User: How does a nanobody grip a surface where greasy side chains lie among acidic ones, and backbone groups need hydrogen-bond partners? The target is the molybdopterin synthase sulfur carrier subunit from Bacteroidota.

Target sequence: MDVILFGISREIVGMKKLTISTAENIQTVGALKQWMKQKYPQIEKLNSLAVAVDSEYADDDQTLVDENEVAIIPPVSGG

Starting nanobody: EVQLVESGGGLVQPGGSLRLSCTASGMFFGILIAGWYRQAPGNQRELAATITASERTNYADSVKGRFTISRDKNTVYLQMNSLKPEDTAVYYCHLRTFDYRPIIYDYWGQGTQVTVSS

Computed backbone of the complex, before any changes:
Amino acid sequence: MDVILFGISREIVGMKKLTISTAENIQTVGALKQWMKQKYPQIEKLNSLAVAVDSEYADDDQTLVDENEVAIIPPVSGG
Amino acid sequence: EVQLVESGGGLVQPGGSLRLSCTASGMFFGILIAGWYRQAPGNQRELAATITASERTNYADSVKGRFTISRDKNTVYLQMNSLKPEDTAVYYCHLRTFDYRPIIYDYWGQGTQVTVSS
């Protein structure tokens, strides 16, 4: 699963694209957010993250599959 | 406000090539997907090619192997090779972007004419 990072989330993770193995068993947008907070603790400091799945807004309950392109869209500064 | 400036259209003979360019200007923080769509007279606008933020590409069957979409920063290109009269259309650039809040927007160019004539 490819995760595309923008803004401050790209700075925290240190890369433009993060490829997550299927072995991580990430099945929803909410699970992805939780996995990212555990892997990259500075993500926890962001008040909100918007997520796009295949270029459209997704809520935390949306199911993820390997073919999805996921974009992490952080708020700009203090958002 | 984001504005799209398209260029590279024109008149070309069958078998010829053209390269379309679309440059985005204005305030936005990222491009989720970009594409080229085309509309021939009497037809609906149809997808020709798209490129995602991860650079995954998708092409209409009618252009596969002849057209290549690419992206460099805020500019999206469509290389069109082996052009056919059936490719004659107005080509529109499309960007799906987001701003600082973030809110997702779709932007369209004004279109550029491509004419392939024997």

Reply: It has to cover the nonpolar patch without stranding the polar groups. All structures and binding changes here are a model's predictions, not observations. Numbering is sequential along each chain, not an antibody scheme.

Initially, the binder's Leu32 and Phe98 cover the target's Phe6 and Ile73. Its CDR2 loop meets the target's Asp2 and Glu69, while CDR3 runs past Ser55, Glu56 and Tyr57.

User: What do T52R and P102G do to this binder?

Reply: The pair ranks better and gives the new working design. In CDR2, Thr52 hydrogen-bonds to the target's Glu69; the longer, positive Arg52 lies against it and reaches a salt bridge with Asp54. The binder's Arg56 also gains a bridge to Glu69. In CDR3, Gly102 keeps proline's backbone bond to the target's Tyr57 but loses contact with Ile73. Charge matching plausibly helps, though neither mutation is tested alone.

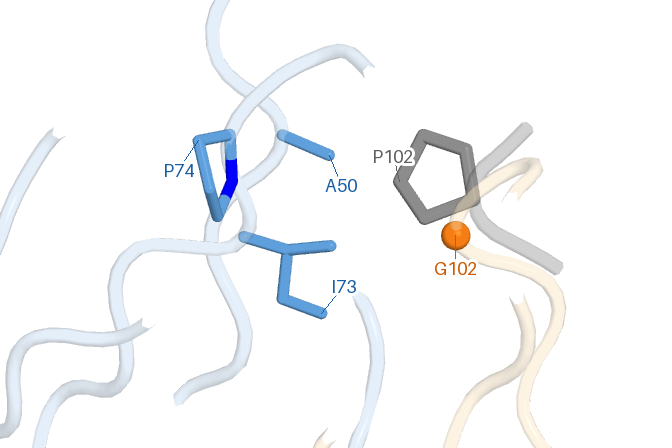
P102G near the target's Ala50, Ile73 and Pro74, with the old side chain gray, the new orange and target residues blue. Each close-up shows one of several predicted models, with close polar atoms joined by dashes; only those that persist from model to model count as bonds in the text.

User: What about F29Y with S54M?

Reply: That variant is predicted to bind far more weakly. In CDR1, Phe29 only grazes the target's Phe6, while Tyr29 rests on Val76. Met54 spreads over the target's Asp2, Val3 and Ile4 but lacks serine's side-chain hydrogen bond to Glu69, and the binder's Arg56 loses its bridge there. Extra packing may not repay lost polar bonds.

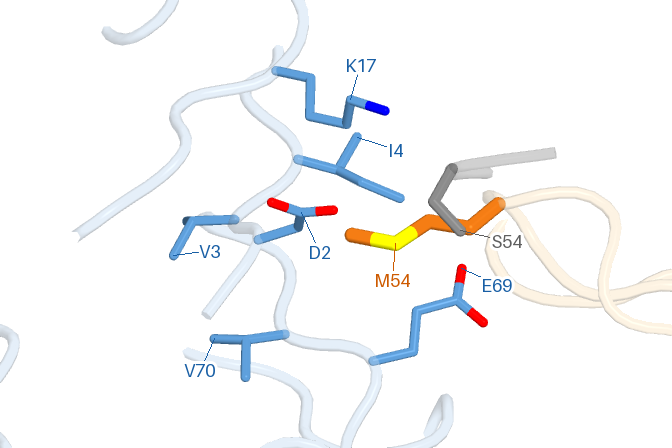
S54M beside the target's Asp2, Val3, Ile4 and Glu69.

User: And L32W with R56S?

Reply: They rank far worse, and the model cannot place the binder reliably. Leu32 in the working design touches the target's Phe6 and Ser55, while Arg56 bridges to Asp2 and Glu69. Tryptophan may be too bulky, and serine has neither arginine's reach nor its charge.

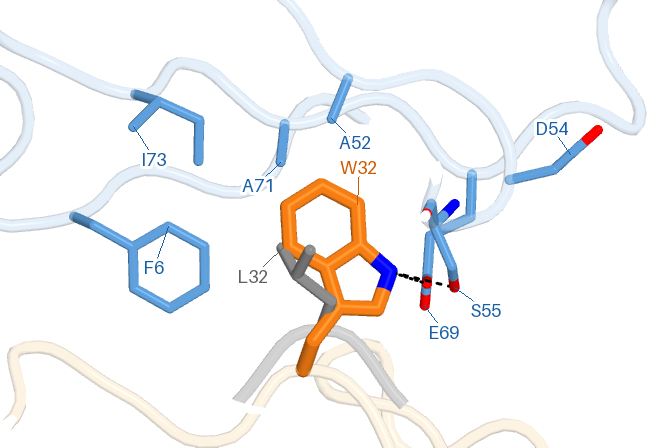
L32W among the target's Phe6, Ala52, Ser55 and Ile73.

User: How do I33F and S54T fare?

Reply: Predicted binding is much weaker. Phe33 in CDR1 only brushes the target's Ser55, which Ile33 rests against. Thr54 keeps serine's hydrogen bonds to Glu69 and adds contact with Ile4, yet the binder's Arg56 loses its Glu69 bridge. Keeping a hydroxyl at 54 does not protect this pair.

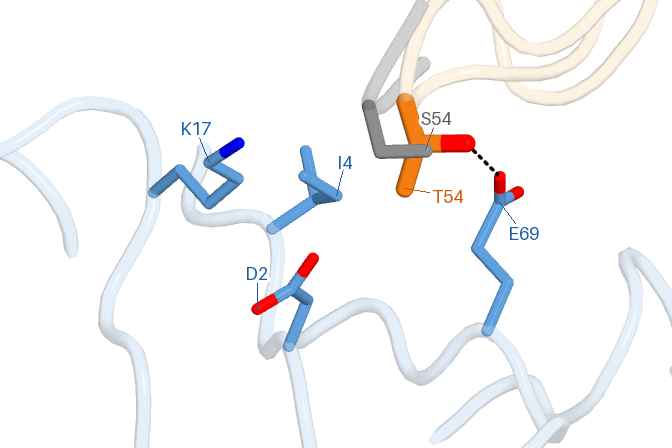
S54T near the target's Asp2, Ile4 and Glu69.

User: Suppose we combine R52H, R56G and G102Q.

Reply: The result ranks far worse, with no dependable binding arrangement. It removes the arginines that pair with the target's Asp54, Asp2 and Glu69, a likely cost since histidine is mostly neutral and glycine has no side chain. Glutamine's effect on the binder's backbone bond to Tyr57 cannot be read.

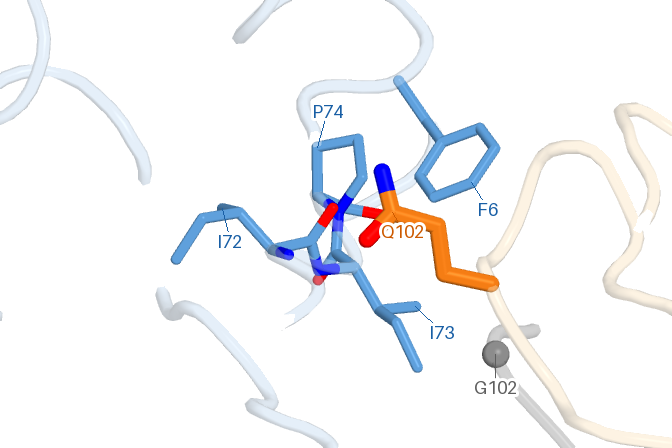
G102Q, laid onto the earlier design's pose, near the target's Phe6, Ile73 and Pro74.

User: What happens with S54I and I104R?

Reply: This pair also ranks far worse, leaving the binder's position uncertain. Isoleucine cannot make Ser54's side-chain bond to the target's Glu69. Arginine puts a charge where Ile104, in CDR3, nestles against the target's Tyr57 and Ile73. Either could be responsible.

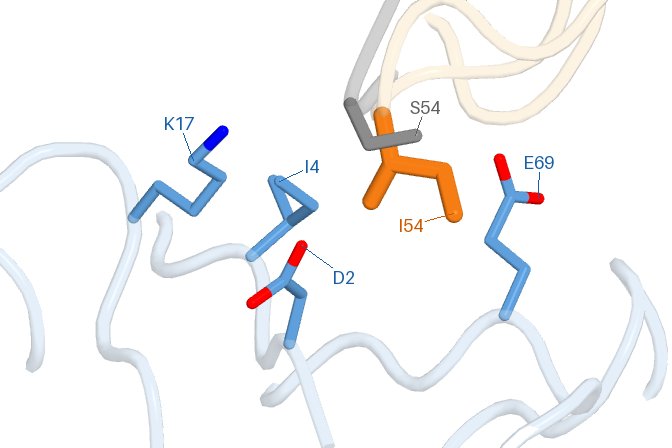
S54I beside the target's Asp2, Ile4 and Glu69.

User: How about G30E, I33N and T97I?

Reply: The trio is predicted to bind more tightly, and the working design takes all three. In CDR1, Glu30 leans on the target's Phe6, which glycine hardly reaches, while Asn33 gives up most of isoleucine's contact with Ser55. Neither residue at 97 in CDR3 holds a steady target contact. The binder's Ser54 regains contact with Ile4. The added packing may help, but the credit cannot be divided.

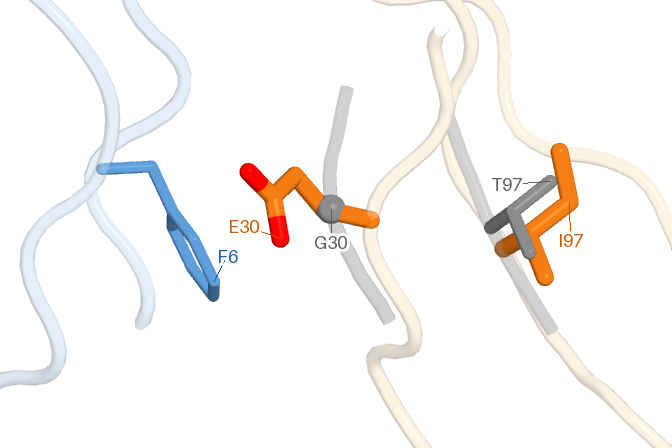
G30E and T97I, with the target's Phe6.

User: What follows from R52P and R96A?

Reply: The ranking is far worse. Pro52 still touches the target's Glu69 but loses the Asp54 bridge, and the binder's Ala53 and Ser54 lose their backbone bonds to Glu69, perhaps because proline reshapes the loop. In CDR3, Ala96 forfeits arginine's bridge to the target's Glu56 and hydrogen bond to the Ser55 backbone.

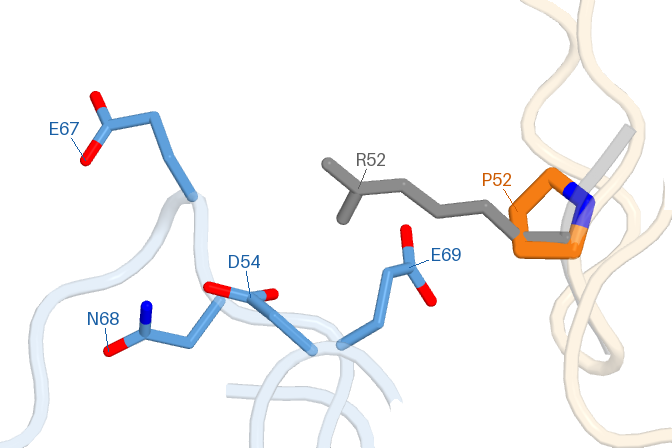
R52P near the target's Asp54, Glu67 and Glu69.

User: And N58E with Y105L?

Reply: This round ranks better, so both mutations join the working design. Neither position, in CDR2 and CDR3 respectively, steadily touches the target before or after. The binder's Ile104 gains contact with the target's Glu56, and Ser54 loses it with Ile4. The contacts do not really explain the gain.

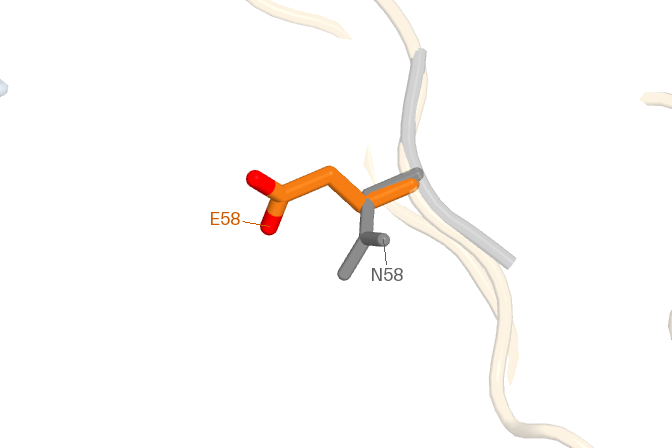
N58E, with no target residue close enough to draw.

User: What do E30Y and R52H bring?

Reply: Much weaker predicted binding. Tyr30 meets the target's Phe6 as glutamate does. His52 stays against Glu69 but makes no bridge to Asp54, and the binder's Arg56 loses its bond to the Glu67 backbone. The depleted polar network seems the likelier cause.

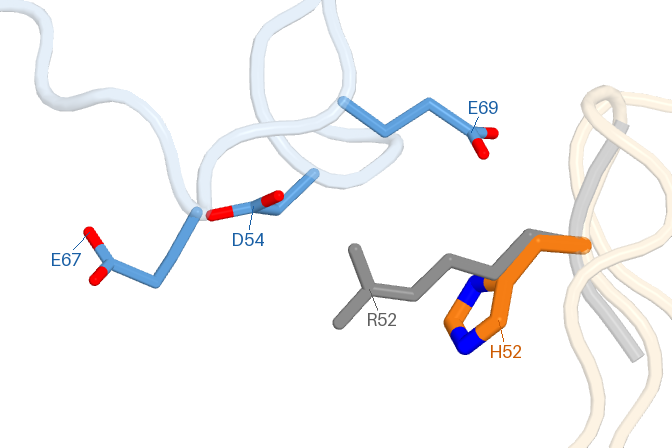
R52H beside the target's Asp54, Glu67 and Glu69.

User: What if E30N, R52Y and F98M come together?

Reply: They rank far worse, and the binder shifts. Asn30 touches the target's Ile73 as well as Phe6, but Tyr52 loses the Asp54 bridge and only skims Glu69. Met98 abandons phenylalanine's contacts with Phe6 and Pro74 for the target's Ala50 to Ala52 and Tyr57, keeping Ile73. The binder's Gly102 loses its bond to Tyr57. The new contacts apparently cannot replace the old.

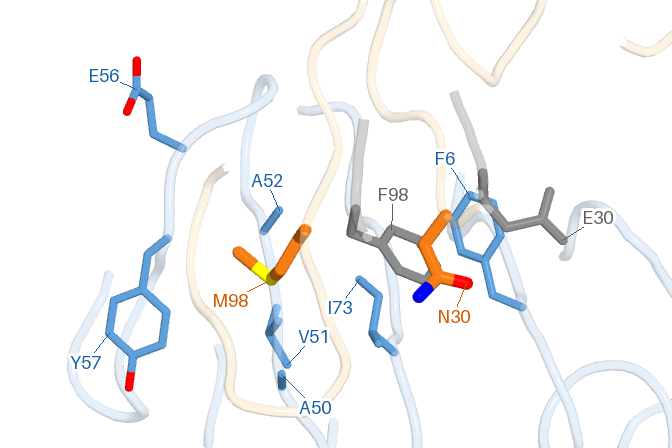
F98M and E30N around the target's Phe6, Ala52, Tyr57 and Ile73.

User: How does R56H with G102L compare?

Reply: It is predicted to bind more weakly. His56 has no lasting target contact, so the bridges to Asp2 and Glu69 disappear. Leu102 keeps the backbone bond to the target's Tyr57 and adds contact with Ile73 and Val76, but the binder's Ile104 loses its own Tyr57 bond and Ile73 contact. Leucine may be displacing its neighbour.

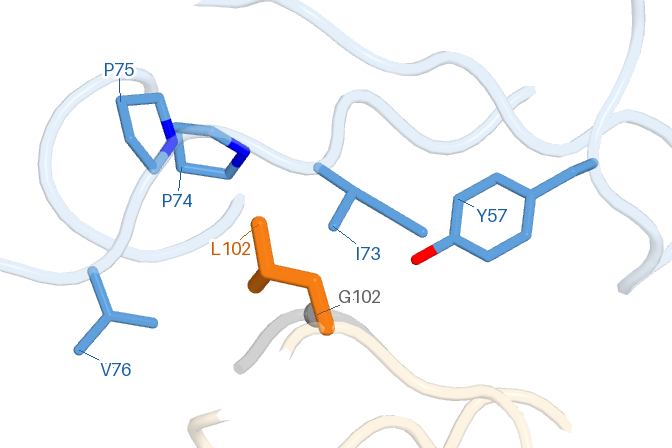
G102L near the target's Tyr57, Ile73 and Val76.

User: And R96K with G102Q?

Reply: The ranking is essentially unchanged, so the working design stays. Lys96 preserves the bridge to the target's Glu56 but not the bond to the Ser55 backbone. Gln102 retains the Tyr57 bond and adds hydrogen bonds to the target's Ser48 and the backbones of Ile73 and Pro74. Both may be tolerated, or a gain may offset a loss.

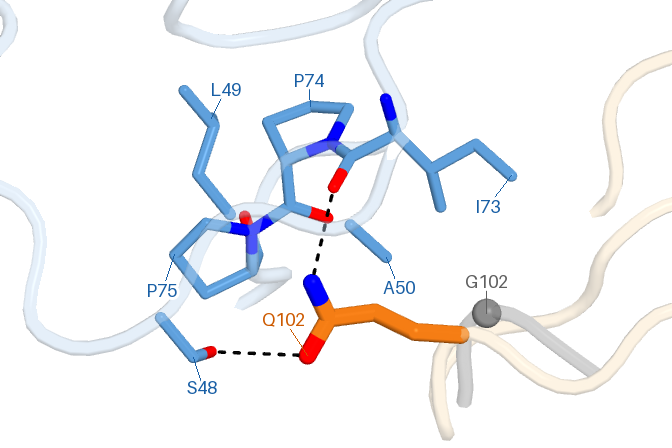
G102Q beside the target's Ser48, Ile73 and Pro74.

User: What about A53P with G102L?

Reply: They rank far worse. Pro53 in CDR2 touches the target's Phe6 as well as Ile4, but lacks the backbone NH that lets alanine donate a hydrogen bond, and the bond to Glu69 vanishes. Leu102 keeps its Tyr57 bond, while the binder's Ile104 again loses its Tyr57 bond and Ile73 contact.

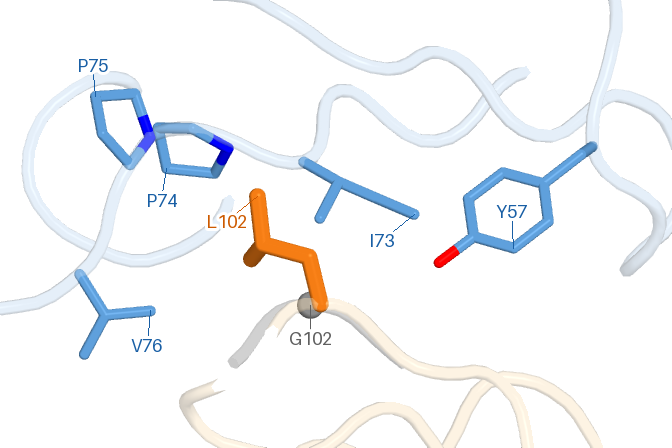
G102L among the target's Tyr57, Ile73 and Pro74.

User: How do L32F and A53F turn out?

Reply: The binder is predicted to bind far more weakly, and it sits differently. Phe32 loses leucine's contact with the target's Ser55. Phe53 spreads from Ile4 across Phe6, Ala52, Ser55 and Ala71, but the backbone bonds from binder positions 53 and 54 to Glu69 disappear, as does Arg52's bridge to Asp54. The rings may pry CDR2 out of place.

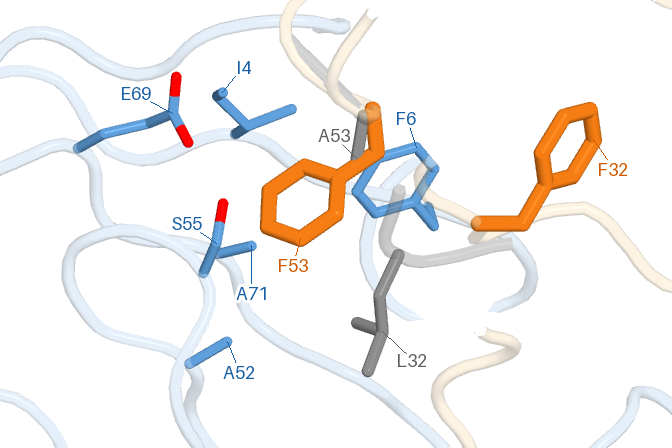
A53F and L32F near the target's Ile4, Phe6, Ser55 and Glu69, with the old binder laid onto the new pose.

User: And F98H with R101T?

Reply: That pair ranks far worse, with no trustworthy placement. Phe98 covers the target's Phe6, Ile73 and Pro74, whereas Arg101, also in CDR3, scarcely reaches Val76. A polar histidine on that greasy patch is the likelier problem, though the threonine may contribute.

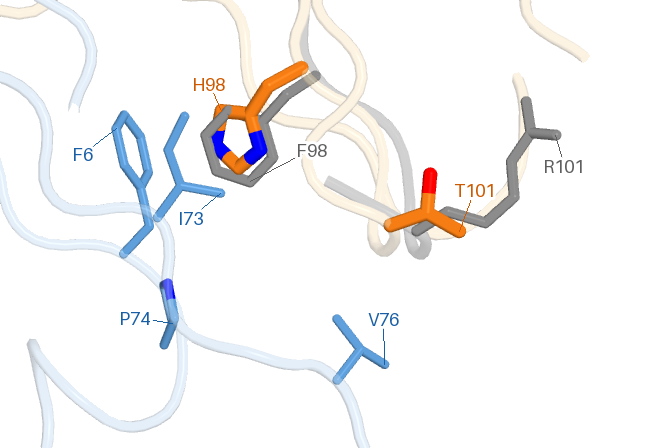
F98H and R101T near the target's Phe6, Ile73, Pro74 and Val76.

User: Which design comes out best overall?

Reply: The one carrying G30E, I33N, T52R, N58E, T97I, P102G and Y105L. It ranks far better than the start, though confidence in its predicted interface is moderate.

Final nanobody: EVQLVESGGGLVQPGGSLRLSCTASGMFFEILNAGWYRQAPGNQRELAATIRASERTEYADSVKGRFTISRDKNTVYLQMNSLKPEDTAVYYCHLRIFDYRGIILDYWGQGTQVTVSS

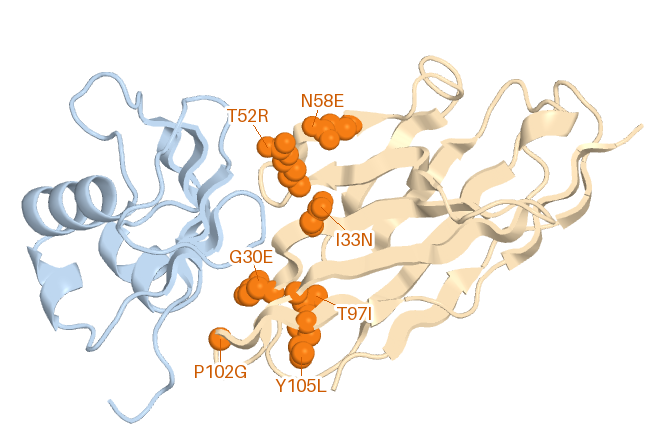
The final complex, with the target pale blue, the binder pale orange and side chains that differ from the start as orange spheres.

User: So what does this target want from a binder?

Reply: The predictions favor positive side chains facing its acids: Arg52 for the target's Asp54, Arg56 for Asp2 and Glu69, and arginine, or possibly lysine, at 96 for Glu56. They favor small Ala53 and Ser54, hydrogen-bonded to the target's Glu69, and nonpolar Phe98 and Ile104 over its Phe6, Ile73 and Tyr57. Binder position 102 bonds to Tyr57 through its backbone, and glycine or perhaps glutamine serves.

They disfavor removing those positive charges, proline at binder positions 52 or 53, aromatic rings at 32 or 53, larger residues at 54 and leucine at 102. Because mutations come in groups, each preference is an inference, but extra packing repeatedly fails to compensate for broken salt bridges and backbone bonds.